Mutations in a nanobody against a bacterial haloacid dehalogenase-like hydrolase

The target is a bacterial haloacid dehalogenase-like hydrolase, with this sequence: MKTILVDAWNTFVTEKGMDMDLLELLDSYPNPKIILTNANKQECITYRIINMPYQVFSLEHNPNKTDKAYYLKMLSHFNLKPTEVVYFEHNSEALNSATSVGIKTFSYNKEGSLDGLRIFLKNNLD

The binder is a nanobody (VHH), numbered sequentially along its chain like the target, and it starts as: EVQLLESGGGEVQPGGSLRLSCAASGSISSISAMSWYRQAPGKQREWVSTIFSDGSTNYAESVKGRFTISRDNAKNTLYLQMSSLRAEDTAVYYCARSDRGWSRRAEFADYWGQGTLVTVKP

Folding the sequences together gives this model.
């Protein structure tokens, strides 16, 4: 069963708080979830990445998601292979870094519908 | 092999308290999540509470304010302190372990205990 990786700020969490439509979508899958962020403890408070319904993983900017080493360290931490995860994220540099280490990715747009993400998850988790 | 062994179940009157324990093989401090689930007779297994590797906790709405999840890394043990017990809390309680992220849906967990019965007498 693959693990679903989800970006925190501007994806799962916005200035309106946690996206309840995303929560409902992710909870409809039995797959494990991990929230990926750069944030340290204080930044998590500021960006409202608190009381999350899933495991939060951060390297506290050491390095940021713009560095492929972030994803290599994350995968090692959870004992996961790149083929055992799928990932959605809004930031193109982070997506490029994840793709460079073999992670299958979806470019998320918080202003759009969830239709593309639903198709991505269905096609890559089945 | 990972093994999870629940204990502390029993009979209690409404309003009473119980503390459940789950003994784990291997360290639980680095694991992504440890959880409690419960299954009442004739019902599907439902999530109760989770503690993540960073110490943060989350609870089902039906138990929030009454139940407290915790862990003791030195004893390699997960706990569920239950207070203000009600008839609807009667169930078999299961400990679960997840190493690769976490999901509320019960079918994902990597390891399960055998369960411990909690009965709240009418």
């Amino acid at each position: 069963m693959k693990t679903i990786l989800v970006d925190a700020w501007n994806t799962f969490v916005t200035e309106k708080g946690m996206d309840m439509d995303l929560l409902e979508l992710l909870d409809s899958y039995p797959n494990p979830k991990i929230i990926l962020t750069n944030a340290n403890k204080q930044e998590c408070i500021t960006y409202r990445i608190i009381n999350m319904p899933y495991q939060v993983f951060s390297l506290e900017h050491n390095p940021n998601k713009t560095d492929k080493a972030y994803y290599l360290k994350m995968l090692s931490h959870f004992n996961l292979k790149p083929t055992e995860v799928v990932y959605f994220e809004h930031n193109s540099e982070a997506l490029n870094s994840a793709t460079s280490v073999g992670i299958k990715t979806f470019s998320y747009n918080k202003e759009g519908s969830l239709d593309g993400l639903r198709i991505f998850l269905k096609n890559n988790l089945d | 092999e990972v093994q999870l062994l629940e204990s502390g179940g029993g009979e209690v009157q409404p309003g009473g308290s119980l503390r459940l324990s789950c003994a784990a093989s291997g360290s639980i401090s680095s694991i992504s999540a440890m959880s409690w689930y419960r299954q009442a007779p004739g019902k599907q297994r439902e999530w109760v509470s989770t503690i993540f590797s960073d110490g943060s906790t989350n609870y089902a709405e039906s138990v929030k304010g009454r139940f407290t999840i915790s862990r003791d890394n030195a004893k390699n043990t997960l706990y569920l302190q239950m207070s203000s017990l009600r008839a609807e809390d009667t169930a078999v309680y299961y400990c679960a372990r997840s190493d690769r992220g976490w999901s509320r849906r019960a079918e994902f967990a990597d390891y399960w205990g055998q369960g411990t019965l909690v009965t709240v007498k009418p």

Every structure and every effect on binding described here is predicted by computation rather than measured.

1. We begin with Gly101→Asp, in the binder's CDR3 loop. Computed binding goes down sharply. In the parent sequence, Gly101 only grazes the target's Pro32, Lys33 and Ile34, and with aspartate there the model cannot place the nanobody reliably. Glycine has no side chain and allows unusual backbone angles, so we might suspect a lack of room, a strained loop or an unwelcome charge.

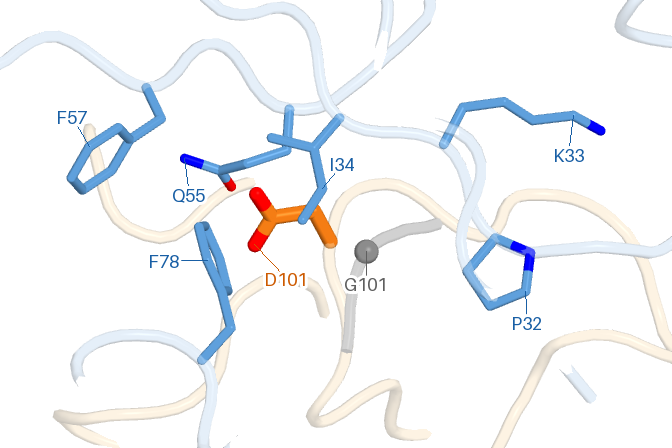
Gly101→Asp laid onto the parent's pose near target Pro32, Lys33 and Ile34, with the old residue in gray, the new one in orange and target residues in blue. Here and below, any dashes link polar atoms that lie close in one sampled model; the text counts only contacts that most of the models share.

2. At the same position, Gly101→Gln is strongly disfavored by the calculation. Glycine's light contact with target residues 32 to 34 again gives way to an uncertain placement. Glutamine is neutral, so negative charge cannot explain both results.

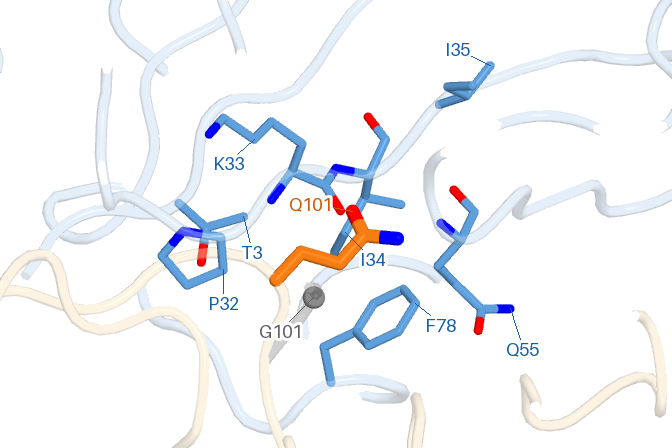
Gly101→Gln laid onto the parent's pose, with target Pro32, Lys33, Ile34 and their neighbors.

3. With Gly101→Tyr, the nanobody is far less likely to bind, by the model, and no dependable complex emerges. Acidic, neutral polar and aromatic side chains now give the same result. The likely reading is that this spot needs glycine's small size or backbone freedom, and we keep the starting sequence as the parent.

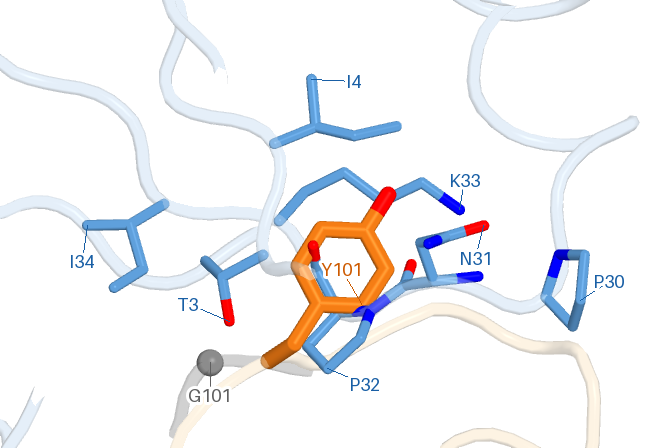
Gly101→Tyr laid onto the parent's pose, with target Thr3, Ile4 and Pro30 through Ile34.

4. One residue along, we have Trp102→Phe, and the predicted effect is positive. The backbone of binder residue 102 hydrogen-bonds to the backbone of target Lys33 both before and after the mutation. What is new is that the phenylalanine ring rests against target Tyr54. The smaller ring plausibly fits this surface better, adding aromatic packing without disturbing the main-chain pairing. This variant becomes the parent sequence.

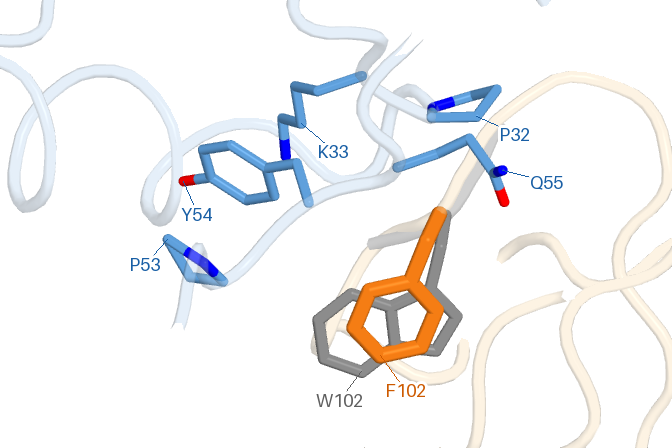
Trp102→Phe, with target Pro32, Lys33, Pro53, Tyr54 and Gln55.

5. Further into CDR3, Arg105→Ile makes computed binding go down. The arginine lies against target Pro30 and hydrogen-bonds to the backbone of target Ser28. Isoleucine keeps the proline contact but loses the hydrogen bond. Nearby, binder Phe108 comes into contact with Pro30 while binder Glu107 leaves it. Nonpolar contact alone seems not to replace what the long, polar arginine offers, so Arg105 stays.

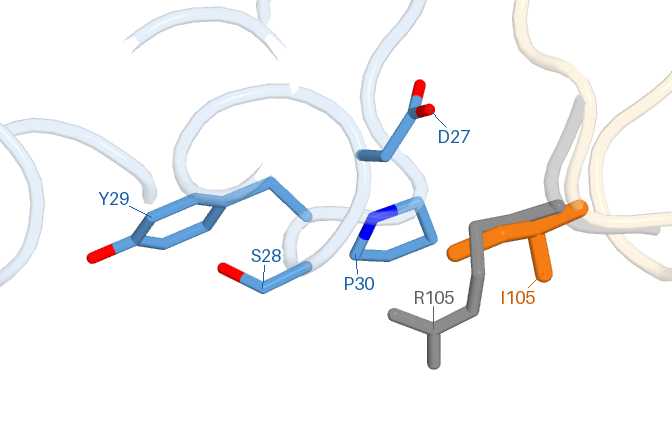
Arg105→Ile, with target Asp27, Ser28, Tyr29 and Pro30.

6. In CDR1, the mutation Ala33→His has a large negative predicted effect. The binder's alanine only brushes target Gln55, whereas histidine hydrogen-bonds to it. Other contacts appear too: binder Asn58 meets target Met52, binder Arg104 meets target Pro53, and binder Arg105 bonds to the backbone of target Asp27. But binder Arg100 loses both its backbone hydrogen bond to target Thr3 and its contact with target Leu80. Perhaps making room for histidine pulls that part of CDR3 away. Notice that a variant can gain hydrogen bonds and still fare much worse.

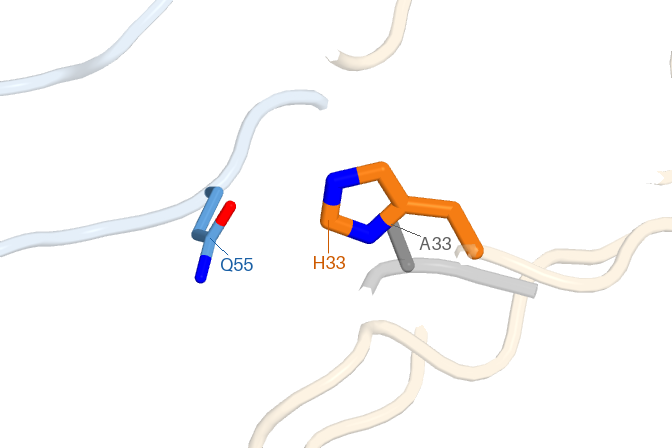
Ala33→His, with target Gln55.

7. Back in CDR3, Ser103→Gly leaves the design much less likely to bind, by the model. Serine hydrogen-bonds to the backbone of target Pro30, while glycine makes no lasting contact with the target. The nanobody shifts, and binder Glu107 also comes away from Pro30. We can infer that the small polar serine helps hold the loop in register, and that glycine's flexibility may loosen it further.

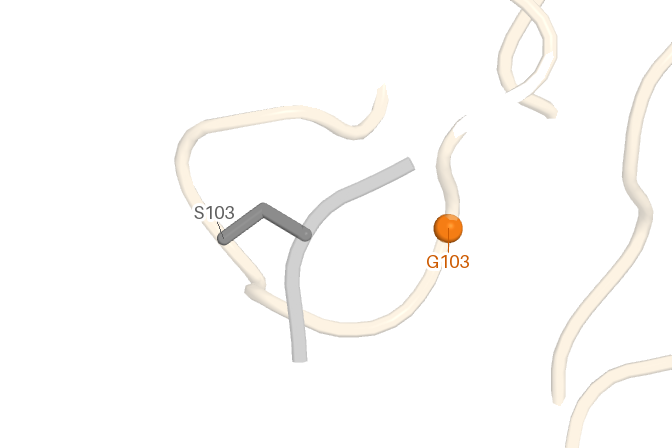
Ser103→Gly, with the parent binder laid onto the variant's pose.

8. Next comes Arg104→Tyr, which the calculation strongly disfavors. In the parent sequence, binder Arg104 forms a salt bridge with Asp27, on a target helix. Tyrosine can donate a hydrogen bond but has no positive charge to pair with that carboxylate. The model finds no trustworthy arrangement for the variant, which suggests that the charge pair matters.

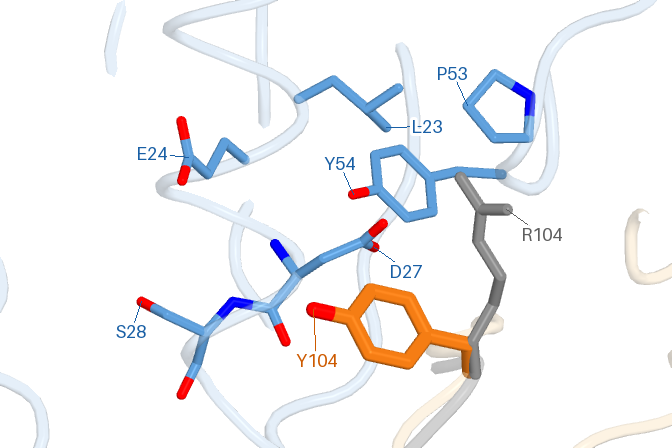
Arg104→Tyr laid onto the parent's pose, with target Leu23, Glu24, Asp27 and Pro53 among the residues drawn.

9. For Arg100→Tyr, computed binding falls steeply. The binder's arginine hydrogen-bonds through its backbone to target Thr3, leans on target Leu80 and forms a salt bridge with target Glu84. Tyrosine could in principle keep the backbone bond and the nonpolar contact, yet the variant has no reliable placement. The missing charge may be responsible, or a rigid ring may not fit where a flexible chain does.

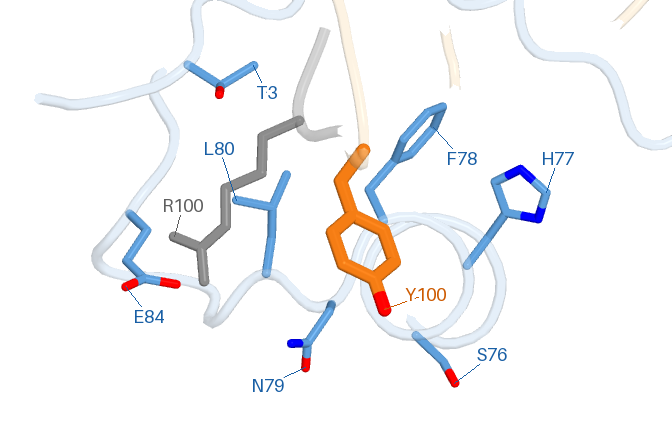
Arg100→Tyr laid onto the parent's pose, with target Thr3, Phe78, Leu80, Glu84 and nearby residues.

10. We return to position 104 with Arg104→Phe, and the predicted effect is strongly negative. Phenylalanine cannot form the salt bridge with target Asp27, and the model again settles on no convincing complex. With or without a hydroxyl, an aromatic ring appears to be a poor substitute for this arginine.

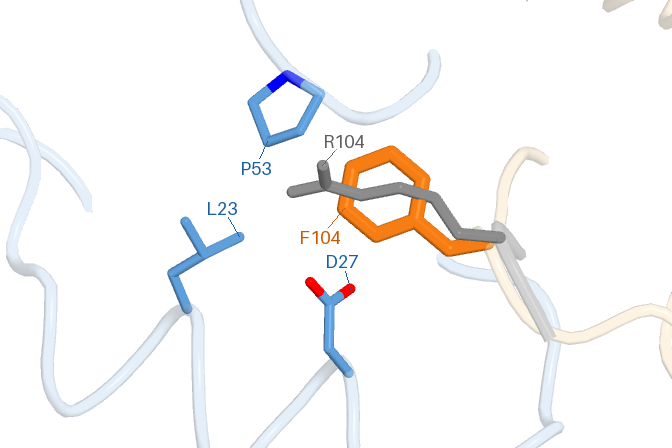
Arg104→Phe laid onto the parent's pose, with target Leu23, Asp27 and Pro53.

11. Over in CDR2, Phe52→Tyr is disfavored by the calculation. The binder's phenylalanine sits against target Tyr54 and Gln55. Tyrosine keeps that packing and adds hydrogen bonds to the backbone of target Pro53 and Tyr54, so the contacts do not explain the decline. One possibility is that stripping water from the hydroxyl costs more than the new bonds return.

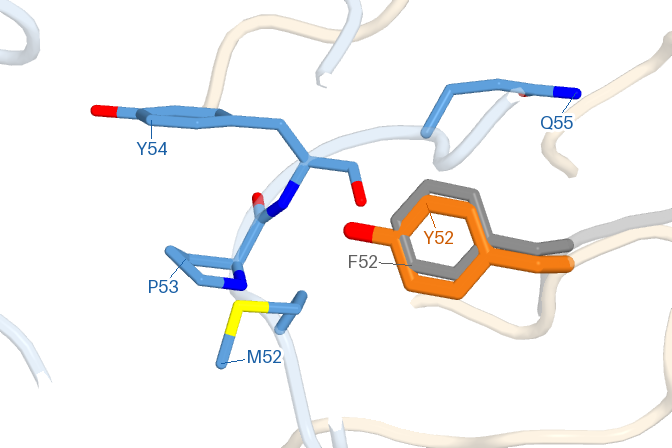
Phe52→Tyr, with target Met52, Pro53, Tyr54 and Gln55.

12. The variant Arg104→Leu is far less likely to bind, by the model. Leucine offers no charge to target Asp27, and the nanobody's position becomes uncertain. Since a smaller aliphatic side chain fares as poorly as the rings, the lost salt bridge is a more economical explanation than aromatic bulk.

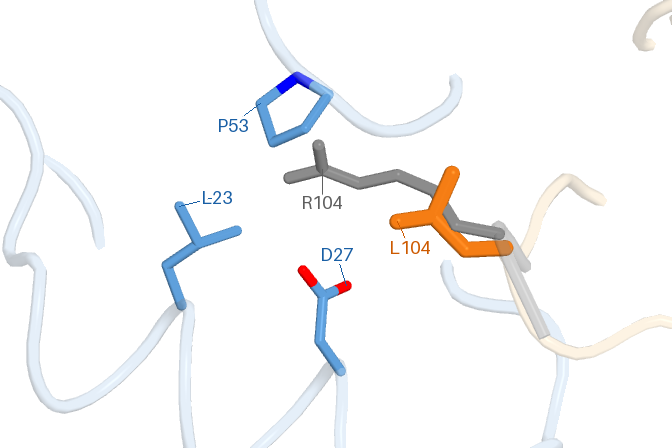
Arg104→Leu laid onto the parent's pose, with target Leu23, Asp27 and Pro53.

13. Toward the end of CDR3, we have Phe108→Tyr, and computed binding goes up. In the parent sequence, the phenylalanine rests on target Pro32, while tyrosine covers both Pro32 and Met1. Over in CDR1, binder Ile31 also gains contact with target His77 and Phe78. No hydrogen bond to the target appears for the new hydroxyl, so the benefit may come from a snugger seating of the nanobody. The parent sequence now carries Trp102→Phe/Phe108→Tyr.

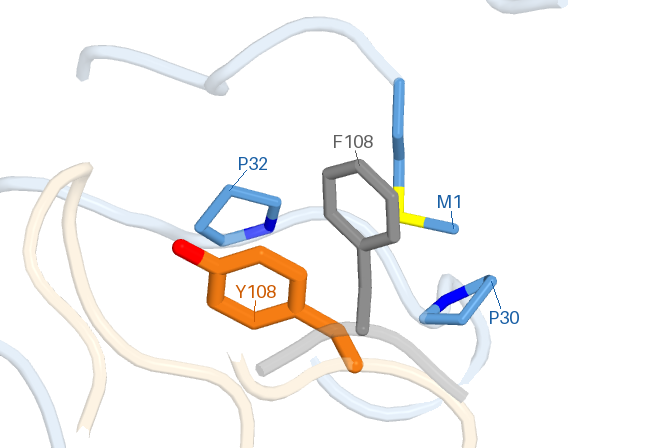
Phe108→Tyr, with target Met1, Pro30 and Pro32.

14. At that same position, Tyr108→Leu has a large negative predicted effect. Leucine still reaches target Met1, but it trades target Pro32 for Pro30 and Asn31. Binder Ile31 loses target Phe78, although binder Arg100 gains a salt bridge with target Glu84 that the current parent lacks. Flat aromatic rings stack well against proline, and losing that arrangement at Pro32 is a plausible cause.

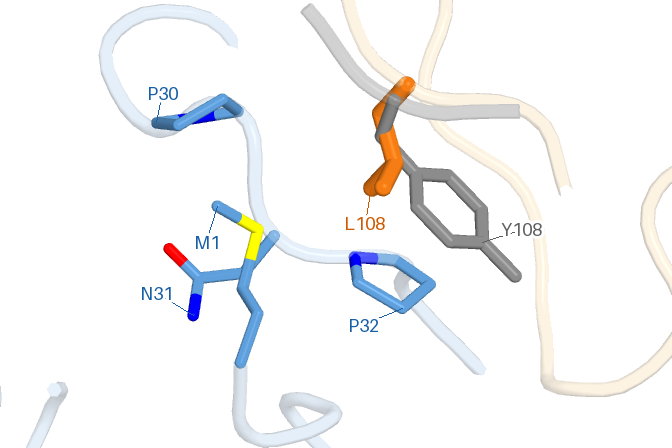
Tyr108→Leu, with target Met1, Pro30, Asn31 and Pro32.

15. Now Arg104→Phe is made on the parent sequence that includes Tyr108. Computed binding drops a long way. This time we get a modelled complex, but the nanobody sits differently, with the phenylalanine against target Asn51, Met52 and Pro53 and the salt bridge to target Asp27 gone. The ring finds a surface to lie on, apparently without making up for the arrangement that arginine supports.

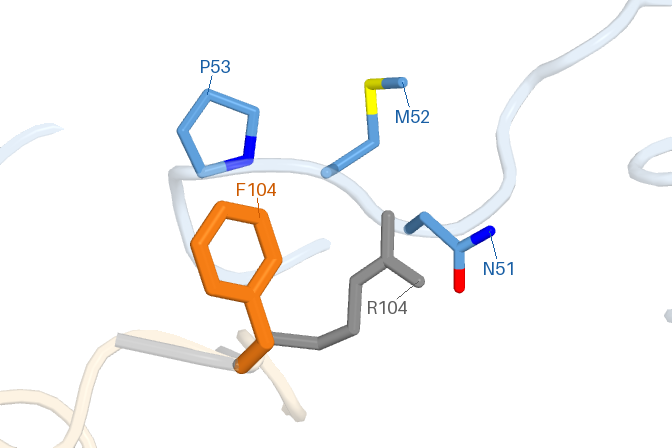
Arg104→Phe, with the parent binder laid onto the variant's pose near target Asn51, Met52 and Pro53.

16. In CDR1, Ile31→Gln leaves computed binding essentially unchanged. Glutamine lies against target His77 and Phe78, just as isoleucine does. This contact seems to accept either a branched hydrophobic side chain or a polar one of similar size. With no clear gain, the parent sequence keeps Ile31.

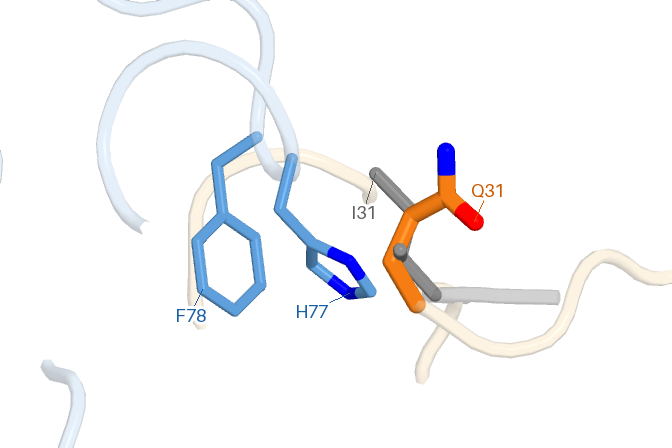
Ile31→Gln, with target His77 and Phe78.

17. With Tyr108→Arg, the nanobody is less likely to bind, by the model. Arginine keeps the contact with target Met1 but touches target Pro30 in place of Pro32. The penalty is milder than with leucine, yet both replacements lack an aromatic ring and both leave Pro32. That supports the inference that a ring against this proline is valuable, and Tyr108 stays.

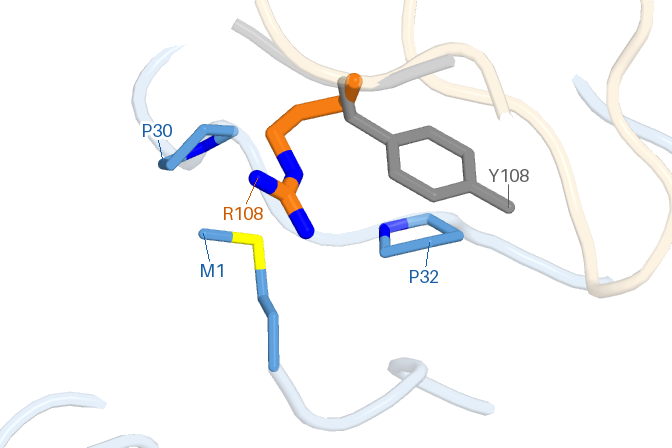
Tyr108→Arg, with target Met1, Pro30 and Pro32.

The best design overall is therefore Trp102→Phe/Phe108→Tyr. The calculation favors it strongly over the starting nanobody and predicts its interface with confidence. Its sequence is: EVQLLESGGGEVQPGGSLRLSCAASGSISSISAMSWYRQAPGKQREWVSTIFSDGSTNYAESVKGRFTISRDNAKNTLYLQMSSLRAEDTAVYYCARSDRGFSRRAEYADYWGQGTLVTVKP

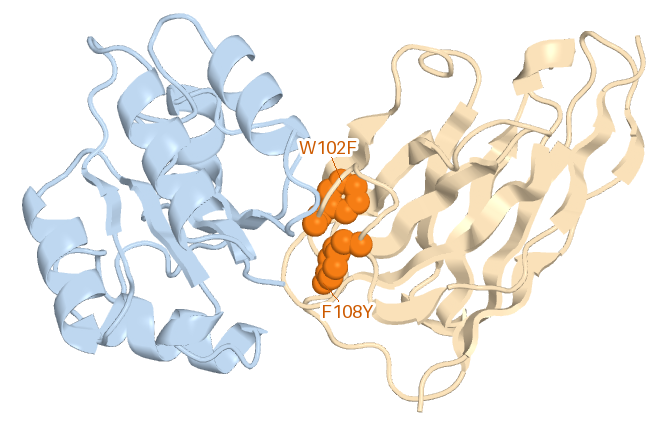
The whole final complex, with the target in pale blue, the binder in pale orange and the side chains from Trp102→Phe/Phe108→Tyr as orange spheres.

So what does this target want from a binder? The predictions favor an interface carried mainly by CDR3. They favor arginine at binder position 100, beside target Thr3 and Leu80, followed by glycine at 101. At 102 they prefer phenylalanine to tryptophan, with its backbone paired to target Lys33 and its ring on target Tyr54. Polar residues come next: Ser103 bonds to the backbone of target Pro30, Arg104 pairs with target Asp27, and Arg105 bonds to the target backbone at Asp27 and Ser28. Position 108 does best with an aromatic ring, particularly tyrosine, over target Met1 and Pro32. Outside CDR3, the predictions favor binder Phe52 against target Pro53 through Gln55 and the small alanine at binder position 33, while position 31 accepts isoleucine or glutamine.

The changes to avoid, by these predictions, are adding a side chain at binder position 101, removing the one at 103, replacing the arginines at 100, 104 or 105 with hydrophobic or aromatic residues, and giving up the ring at 108. Nor is an extra hydrogen bond enough to recommend a mutation: histidine at 33 and tyrosine at 52 both add hydrogen bonding to the target, and both lower computed binding.